# Fitting a minibinder to a Nocardia sigma factor

A protein surface that mixes leucines with arginines poses a double chemical problem. A partner must shield the nonpolar side chains from water without stranding the neighbouring charges, which are costly to bury unpaired. The mostly helical site considered here, on a sigma factor from Nocardia, was such a surface, and its partner was a 92-residue minibinder.

Target sequence, possibly a single domain of the protein: MDGGTSALHRAVDAAARGDGDALGALLEQVRPFVTRYCRARLGTGPADAVATGICADLLTALPRFRESGGSFLAFAYRIASRTVADVLRRRGASSPEPLGELPESQREVLVLRLVLGLSADETARALHTTIGVVRVTQHRALDTLRTTLAA

Starting binder sequence: MLSDALQEKFKSLSPDMRTLLVISIIFRFYDKFDDDQFNEVVKRVFKILDDFDPDNLEDFFEDLYRVLEDVFGDNFGDIDLDEEFERYFERL

Co-folded model of the target and the binder:
Amino acid sequence: MDGGTSALHRAVDAAARGDGDALGALLEQVRPFVTRYCRARLGTGPADAVATGICADLLTALPRFRESGGSFLAFAYRIASRTVADVLRRRGASSPEPLGELPESQREVLVLRLVLGLSADETARALHTTIGVVRVTQHRALDTLRTTLAA
Amino acid sequence: MLSDALQEKFKSLSPDMRTLLVISIIFRFYDKFDDDQFNEVVKRVFKILDDFDPDNLEDFFEDLYRVLEDVFGDNFGDIDLDEEFERYFERL
């Protein structure tokens, strides 16, 4: 497990220096993550183009991530979520159902936990909160989803 | 059918964790359906989870597999549910 984290950090460092193989490896890991997030928030039509743009932004931002430290997936989430929010605002649109009617905090917890498959700990790090808050919010989000779909 | 060991592990989860696990598997395939199909699948799965009887795991998993087969169609045989459940147990 620690080897995977070290390998990711080495890939980020090498990609920031222009190593094409490291860049490719990093993109292979992050692109599915970003694409699934975009599909969940935007629907399948616009998502792939937006995801491509987010991946390009991530590559441009690699030096900033290296200076900050922390989780690369949390960093990727912050760029993706900001970009998607901007896209939805410009279109005057909301996320597709069933997630689109959830309050923002509930939606983001379910997207990270269910769509992206992050653990409670990884989700807490991405949202800058605690595991306890994640679990309470998850419970509320699942109840909201159940109630909405039963109607 | 899910292995006996994994069925017992699933049975031992709290209701919230059982819901999280099963719904997570469905959401992994979120982009394979239009919104109406996906909403109907999730609704059917919530109903099956609400009716969960720990003394009758066979009926529960038969109902769940039927929903998954209806959803995934010809691709259902390609899905290894033992692997999916193990993946999500690790992430609860």
């Amino acid at each position: 497990m620690d080897g995977g984290t070290s390998a990711l950090h080495r890939a980020v460092d090498a990609a920031a220096r222009g190593d094409g193989d490291a860049l490719g490896a990093l993109l292979e890991q992050v692109r599915p993550f970003v694409t699934r997030y975009c599909r969940a928030r935007l629907g399948t039509g616009p998502a792939d183009a937006v995801a491509t743009g987010i991946c390009a932004d991530l590559l441009t931002a690699l030096p900033r991530f290296r200076e900050s430290g922390g989780s690369f997936l949390a960093f990727a989430y912050r760029i993706a979520s900001r970009t998607v929010a901007d896209v939805l605002r410009r279109r005057g649109a909301s996320s597709p159902e069933p997630l689109g009617e959830l309050p923002e905090s509930q939606r983001e917890v379910l997207v990270l936990r269910l769509v992206l498959g992050l653990s409670a700990d990884e989700t807490a790090r991405a949202l800058h909160t605690t595991i306890g808050v994640v679990r309470v919010t998850q419970h509320r989000a699942l109840d909201t989803l159940r109630t909405t779909l039963a109607a | 059918m899910l292995s006996d060991a994994l069925q017992e592990k699933f049975k031992s989860l709290s209701p919230d964790m059982r819901t999280l696990l099963v719904i997570s598997i469905i959401f992994r395939f979120y982009d394979k359906f239009d919104d109406d199909q996906f909403n109907e699948v999730v609704k059917r799965v919530f109903k099956i989870l609400d009716d969960f009887d720990p003394d009758n795991l066979e009926d529960f998993f038969e109902d769940l597999y039927r929903v998954l087969e209806d959803v995934f169609g010809d691709n259902f045989g390609d899905i290894d549910l033992d692997e999916e459940f193990e993946r999500y147990f690790e992430r609860l």

All structures, and all gains, losses and ties described here, were computed rather than measured. Each candidate was made from, and compared with, the best design up to that point, called the reference.

In the starting model, the binder's second and third helices supplied most of the contacts. Its Ile23, Phe27, Val42 and Phe46 met target leucines, while its Asp31, Asp50 and Arg91 paired with opposite charges.

## 1. Asp31Glu

Asp31Glu was predicted to impair binding. On the binder's second helix, Asp31 had formed a salt bridge with target Arg39. Glutamate instead lay against target Arg36 and Arg39, with a backbone hydrogen bond to the latter, and binder Asn39 lost contact with target Pro98. The charge was unchanged, but the extra methylene may have placed it poorly for pairing. The starting design remained the reference.

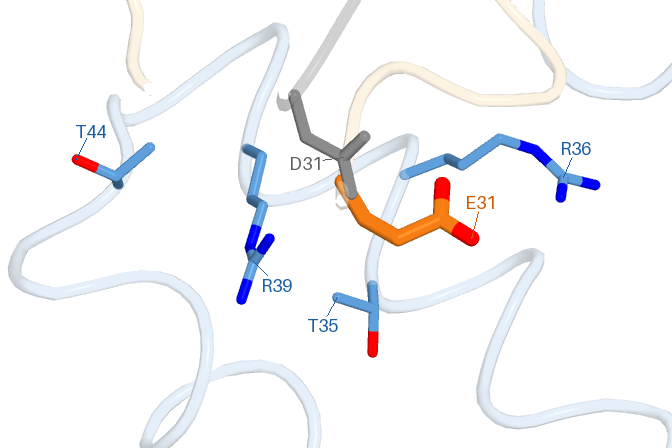
Asp31Glu near target Arg36 and Arg39, with the old side chain in gray, the new one in orange and target residues in blue. These views use one predicted model apiece and draw its polar contacts as dashes; the description keeps to bonds found in a majority of the models.

## 2. Phe27Leu

Predicted affinity was far lower with Phe27Leu. From the second helix, the phenylalanine had reached target Leu99, Leu114, Val115 and Leu145. The candidate could not be placed reliably on the target, so its contacts were unknown. Leucine is also nonpolar, but its shorter, branched shape probably could not replace a broad ring. The mutation was discarded.

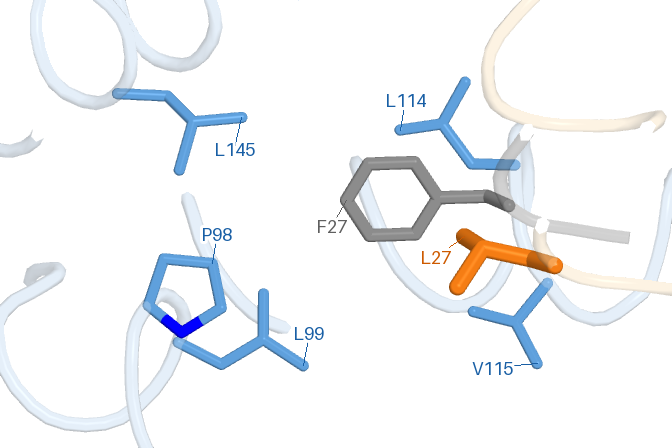
Phe27Leu with target Leu99, Leu114, Val115 and Leu145.

## 3. Phe27Gln

Phe27Gln underperformed in silico, though less severely than the leucine. Glutamine kept contact with target Leu114 and Val115 and hydrogen-bonded to Arg36, but gave up Leu99 and Leu145. Elsewhere, binder Asp16 met target Leu142, binder Phe33 gained a backbone hydrogen bond to target Arg39, and binder Tyr30 left target Ala40. The new polar bonds may have partly offset the missing ring, which would explain why a polar residue fared better than a nonpolar one. Phe27 stayed.

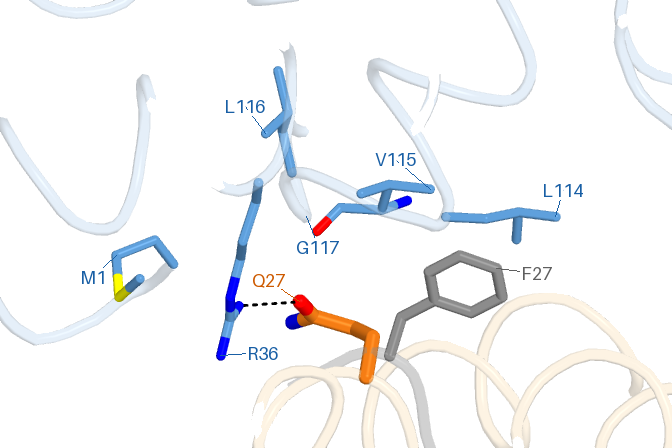
Phe27Gln near target Arg36, Leu114 and Val115, with the old binder laid onto the new pose.

## 4. Tyr30Phe/Leu92Thr

Tyr30Phe/Leu92Thr left predicted affinity essentially unchanged. At position 30, on the second helix, phenylalanine rested against target Arg39 and Ala40 just as tyrosine had, suggesting that the hydroxyl contributed little. At the binder's C terminus, Leu92 had made a backbone hydrogen bond to target Arg135, whereas threonine found no lasting partner. Binder Asn39 also lost target Pro98, and binder Arg91 lost its backbone bond to target Arg113. These contacts seemed dispensable, although opposing effects could have cancelled. Neither mutation was kept.

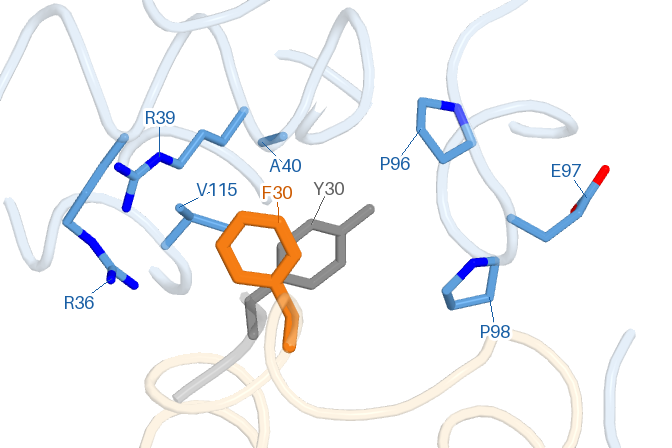
Tyr30Phe with target Arg39, Ala40 and Pro98.

## 5. Ile23Asn

Ile23Asn brought a predicted loss. The isoleucine, one helical turn from Phe27, had leaned on target Leu114, and no dependable binding arrangement emerged with asparagine. An amide facing a leucine must shed water without gaining a hydrogen-bond partner, a likely reason for the result. The reference was unchanged.

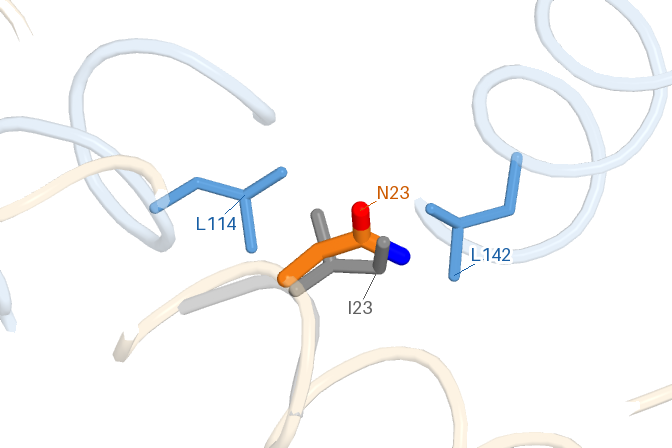
Ile23Asn beside target Leu114 and Leu142.

## 6. Phe46Tyr/Leu92Ala

Phe46Tyr/Leu92Ala was predicted to diminish binding sharply. Phe46, on the third helix, had nestled against target Leu145, Arg146 and Leu149, and Leu92 had made its backbone bond to target Arg135. The candidate's position on the target was uncertain. Because position 92 had tolerated threonine in candidate 4, suspicion fell on the tyrosine hydroxyl, which might have been crowded or buried unpaired. The double mutation could not establish this, and both changes were dropped.

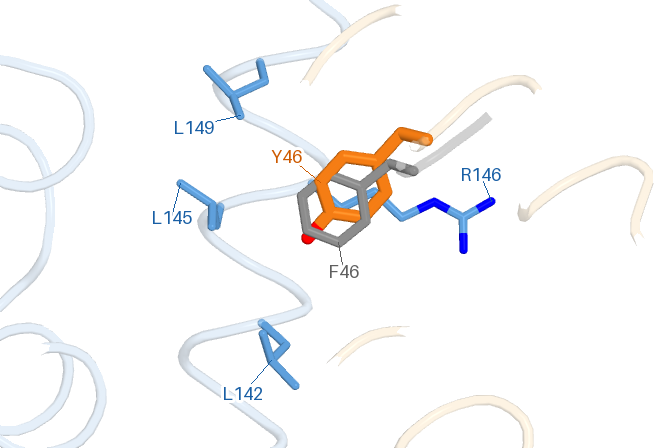
Phe46Tyr with target Leu145, Arg146 and Leu149.

## 7. Tyr30Gln

Tyr30Gln was predicted to improve binding. The ring's contacts with target Arg39 and Ala40 disappeared, and glutamine only grazed target Pro98. Binder Ser24 gained contact with target Leu114, but the Asp31 salt bridge to target Arg39 was lost, as was the contact of binder Asn39 with Pro98.

These contacts did not readily explain the gain. Since phenylalanine had behaved like tyrosine, one possibility was that a flexible polar group suited this edge of the site better than either ring. The candidate became the reference.

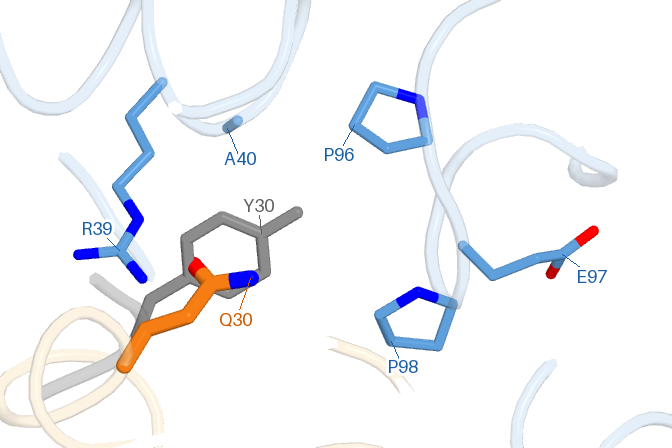
Tyr30Gln near target Arg39, Ala40 and Pro98.

## 8. Asn39Thr/Val42Leu

Predicted affinity was higher with Asn39Thr/Val42Leu. In the reference, both of these third-helix residues touched target Leu149. Threonine barely reached it, whereas Leu42 kept that contact and extended to target Pro98. Binder Ser24 drew back from target Leu114. The longer leucine plausibly filled the space between two nonpolar residues better than valine, but the benefit could not be assigned to either mutation alone. Both were carried into the new reference.

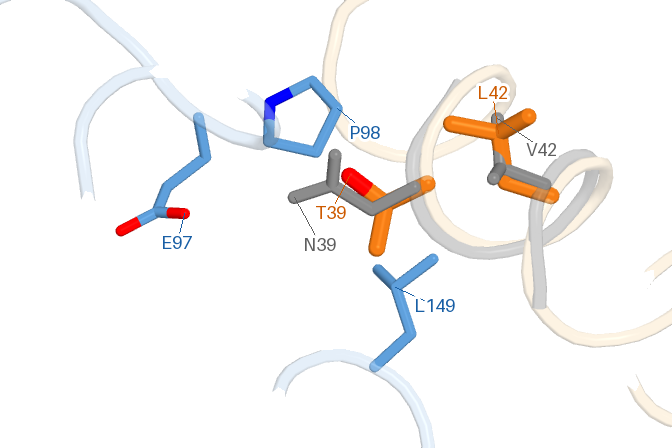
Asn39Thr and Val42Leu with target Pro98 and Leu149.

## 9. Ser24Ala/Leu42Asn

Ser24Ala/Leu42Asn underperformed in silico. On the second helix, Ser24 had only brushed target Arg113 and Leu114, and alanine settled against Leu114. Asn42, however, retained little of the leucine's contact with target Pro98 and Leu149. Binder Asp16 gained target Leu142 and Phe27 gained Pro98, but binder Arg28 approached the like charge of target Arg36, and Leu92 lost its backbone bond to target Arg135. Poorer nonpolar packing at position 42 was a reasonable explanation, though repulsion or the alanine could have contributed. The pair was not retained.

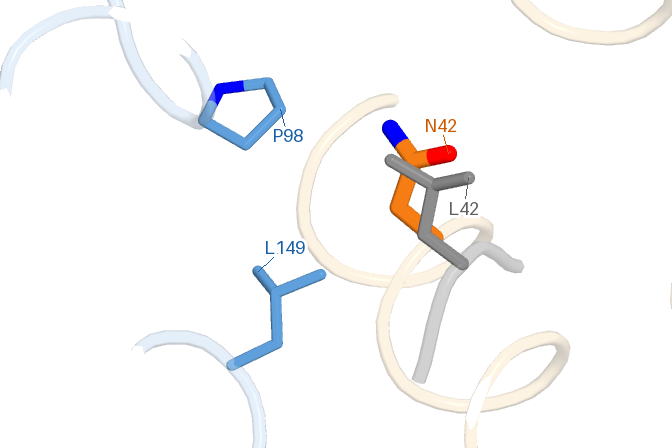
Leu42Asn with target Pro98 and Leu149.

## 10. Asp16Tyr/Leu42Tyr

A large predicted loss followed Asp16Tyr/Leu42Tyr. Asp16, on the second helix, had touched and hydrogen-bonded to target His139, while Leu42 had bridged target Pro98 and Leu149. The candidate yielded no trustworthy complex. Either bulky ring might have crowded the interface, and replacing the aspartate removed a carboxylate well suited to bonding with histidine. The effects could not be separated, and the reference stood.

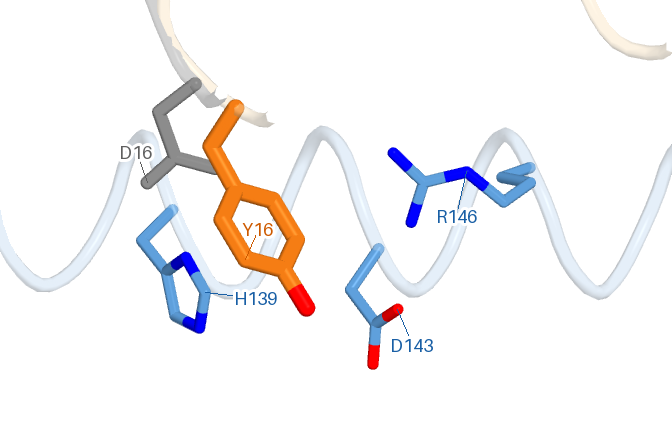
Asp16Tyr near target His139, Asp143 and Arg146, with the variant laid onto the earlier design's pose.

## 11. Arg91Lys

Arg91Lys had no appreciable effect on predicted binding. On the binder's fifth helix, arginine had made a backbone hydrogen bond to target Arg113, a hydrogen bond to the backbone of Gly117, a contact with Leu118 and a salt bridge with Glu122. Lysine preserved the hydrogen bonds but lost the rest. The salt bridge may have been worth little, as is common where water competes for the charges. Arg91 was retained.

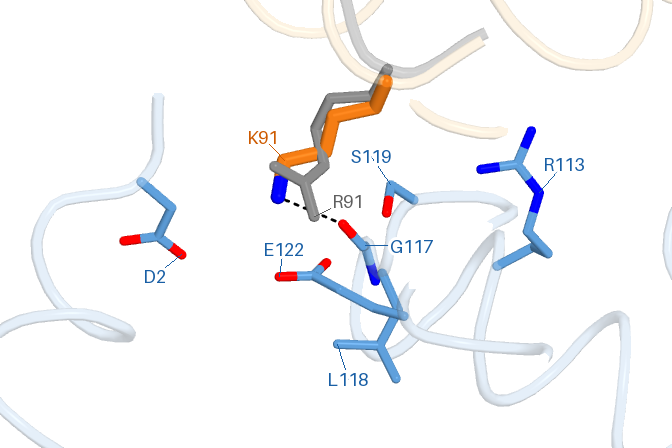
Arg91Lys with target Arg113, Gly117, Leu118 and Glu122.

## 12. Ile23Leu

Ile23Leu was predicted to boost binding. Both isomers lay against target Leu114, and the only contact change was that binder Phe27 lost target Val115, so the contacts offered no clear explanation. Leucine favors helices more than the beta-branched isoleucine does, and may also have fitted more closely. Together with the asparagine result, this suggested a position sensitive to both polarity and shape. The candidate became the reference.

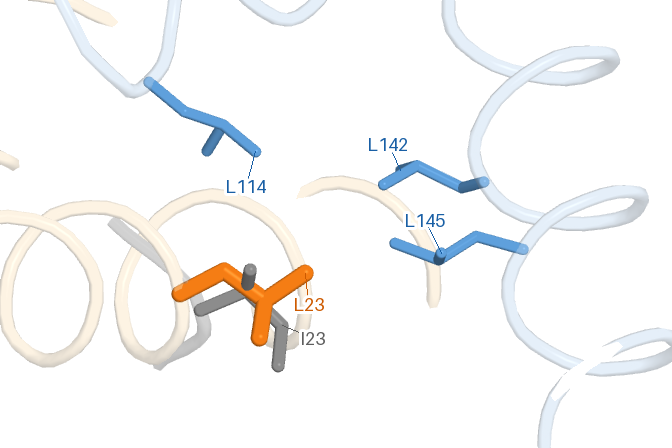
Ile23Leu with target Leu114, Leu142 and Leu145.

## 13. Ile25Val

Ile25Val was neutral in silico. Neither side chain at this second-helix position made persistent contact with the target. Binder Phe27 regained target Val115, while Leu92 lost a backbone hydrogen bond that it made to target Arg113 in the reference. Removing a methylene away from the interface apparently mattered little, and Ile25 stayed.

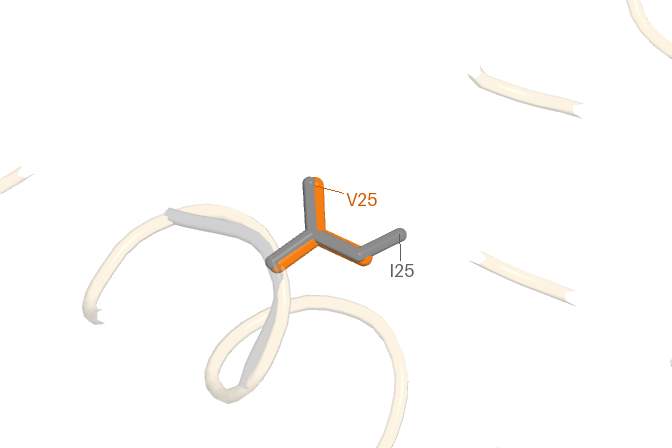
Ile25Val, with no target residue close enough to be drawn.

## 14. Arg91Lys

Made on the reference containing Leu23, Arg91Lys again left predicted affinity about the same. Here arginine had formed salt bridges with target Asp2 and Glu122. Lysine lost these, kept the hydrogen bonds involving target Arg113 and Gly117, and lay against Gly117 and Ser119. The repeated tie supported the inference that these ion pairs were not essential. The mutation was not adopted.

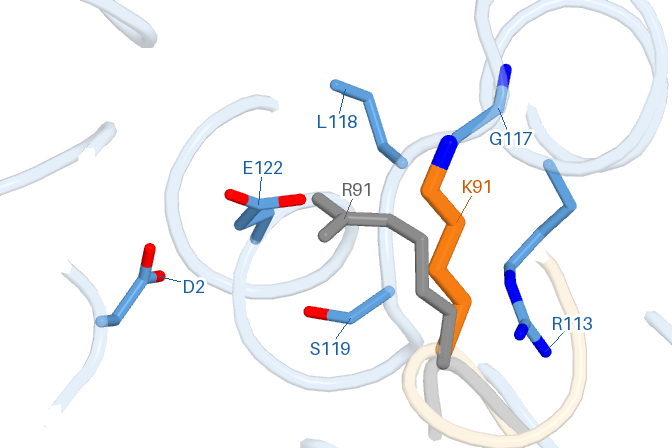
Arg91Lys with target Asp2, Arg113, Gly117, Ser119 and Glu122.

## 15. Phe27Ala

Phe27Ala was predicted to impair binding severely. In the reference, the ring rested on target Leu99 and Leu114, whereas alanine's methyl group scarcely reached Leu114. The mutation probably left a nonpolar patch uncovered. Like leucine and glutamine before it, alanine failed to match phenylalanine, and it was discarded.

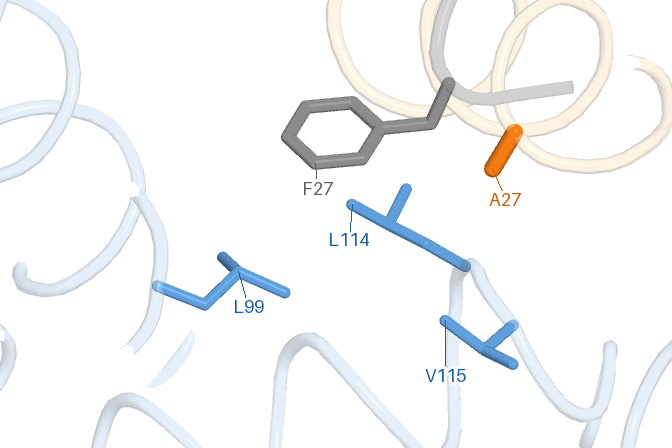
Phe27Ala with target Leu99, Leu114 and Val115.

## The resulting design

The best design was candidate 12, carrying Ile23Leu/Tyr30Gln/Asn39Thr/Val42Leu. Its predicted affinity was far higher than that of the starting binder. Its interface was modelled with confidence and again included the salt bridge between binder Asp31 and target Arg39.

Final binder sequence: MLSDALQEKFKSLSPDMRTLLVLSIIFRFQDKFDDDQFTEVLKRVFKILDDFDPDNLEDFFEDLYRVLEDVFGDNFGDIDLDEEFERYFERL

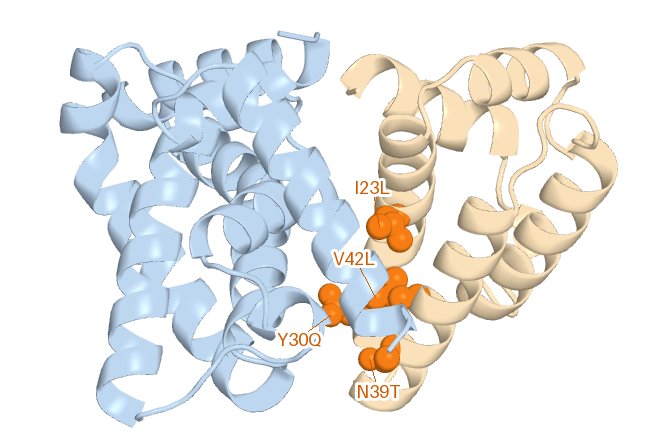
The whole final complex, with the target in pale blue, the binder in pale orange and the side chains that differ from the start as orange spheres.

## What this target asks of a binder

The predictions favored nonpolar side chains of well-matched shape over the target's leucines. The clearest cases were binder Phe27 against target Leu99 and Leu114, and binder Leu23 against Leu114. Leu42 between target Pro98 and Leu149, and Phe46 against target Leu145, Arg146 and Leu149, were supported only by double mutations. Binder Thr19, Leu20, Phe38 and Lys43 extended this surface but were never varied.

Around that core, the models favored glutamine over an aromatic ring at binder position 30, and aspartate over glutamate at 31, facing target Arg39. Binder Asp16 bonded to target His139 and Asp50 to target Arg146, although neither was tested alone. Position 91 accepted arginine or lysine, and position 25 isoleucine or valine.

The changes to avoid, according to the predictions, were a smaller or polar residue in place of Phe27 and asparagine at 23. With less certainty, they also included asparagine at 42 and tyrosine at 16, 42 or 46.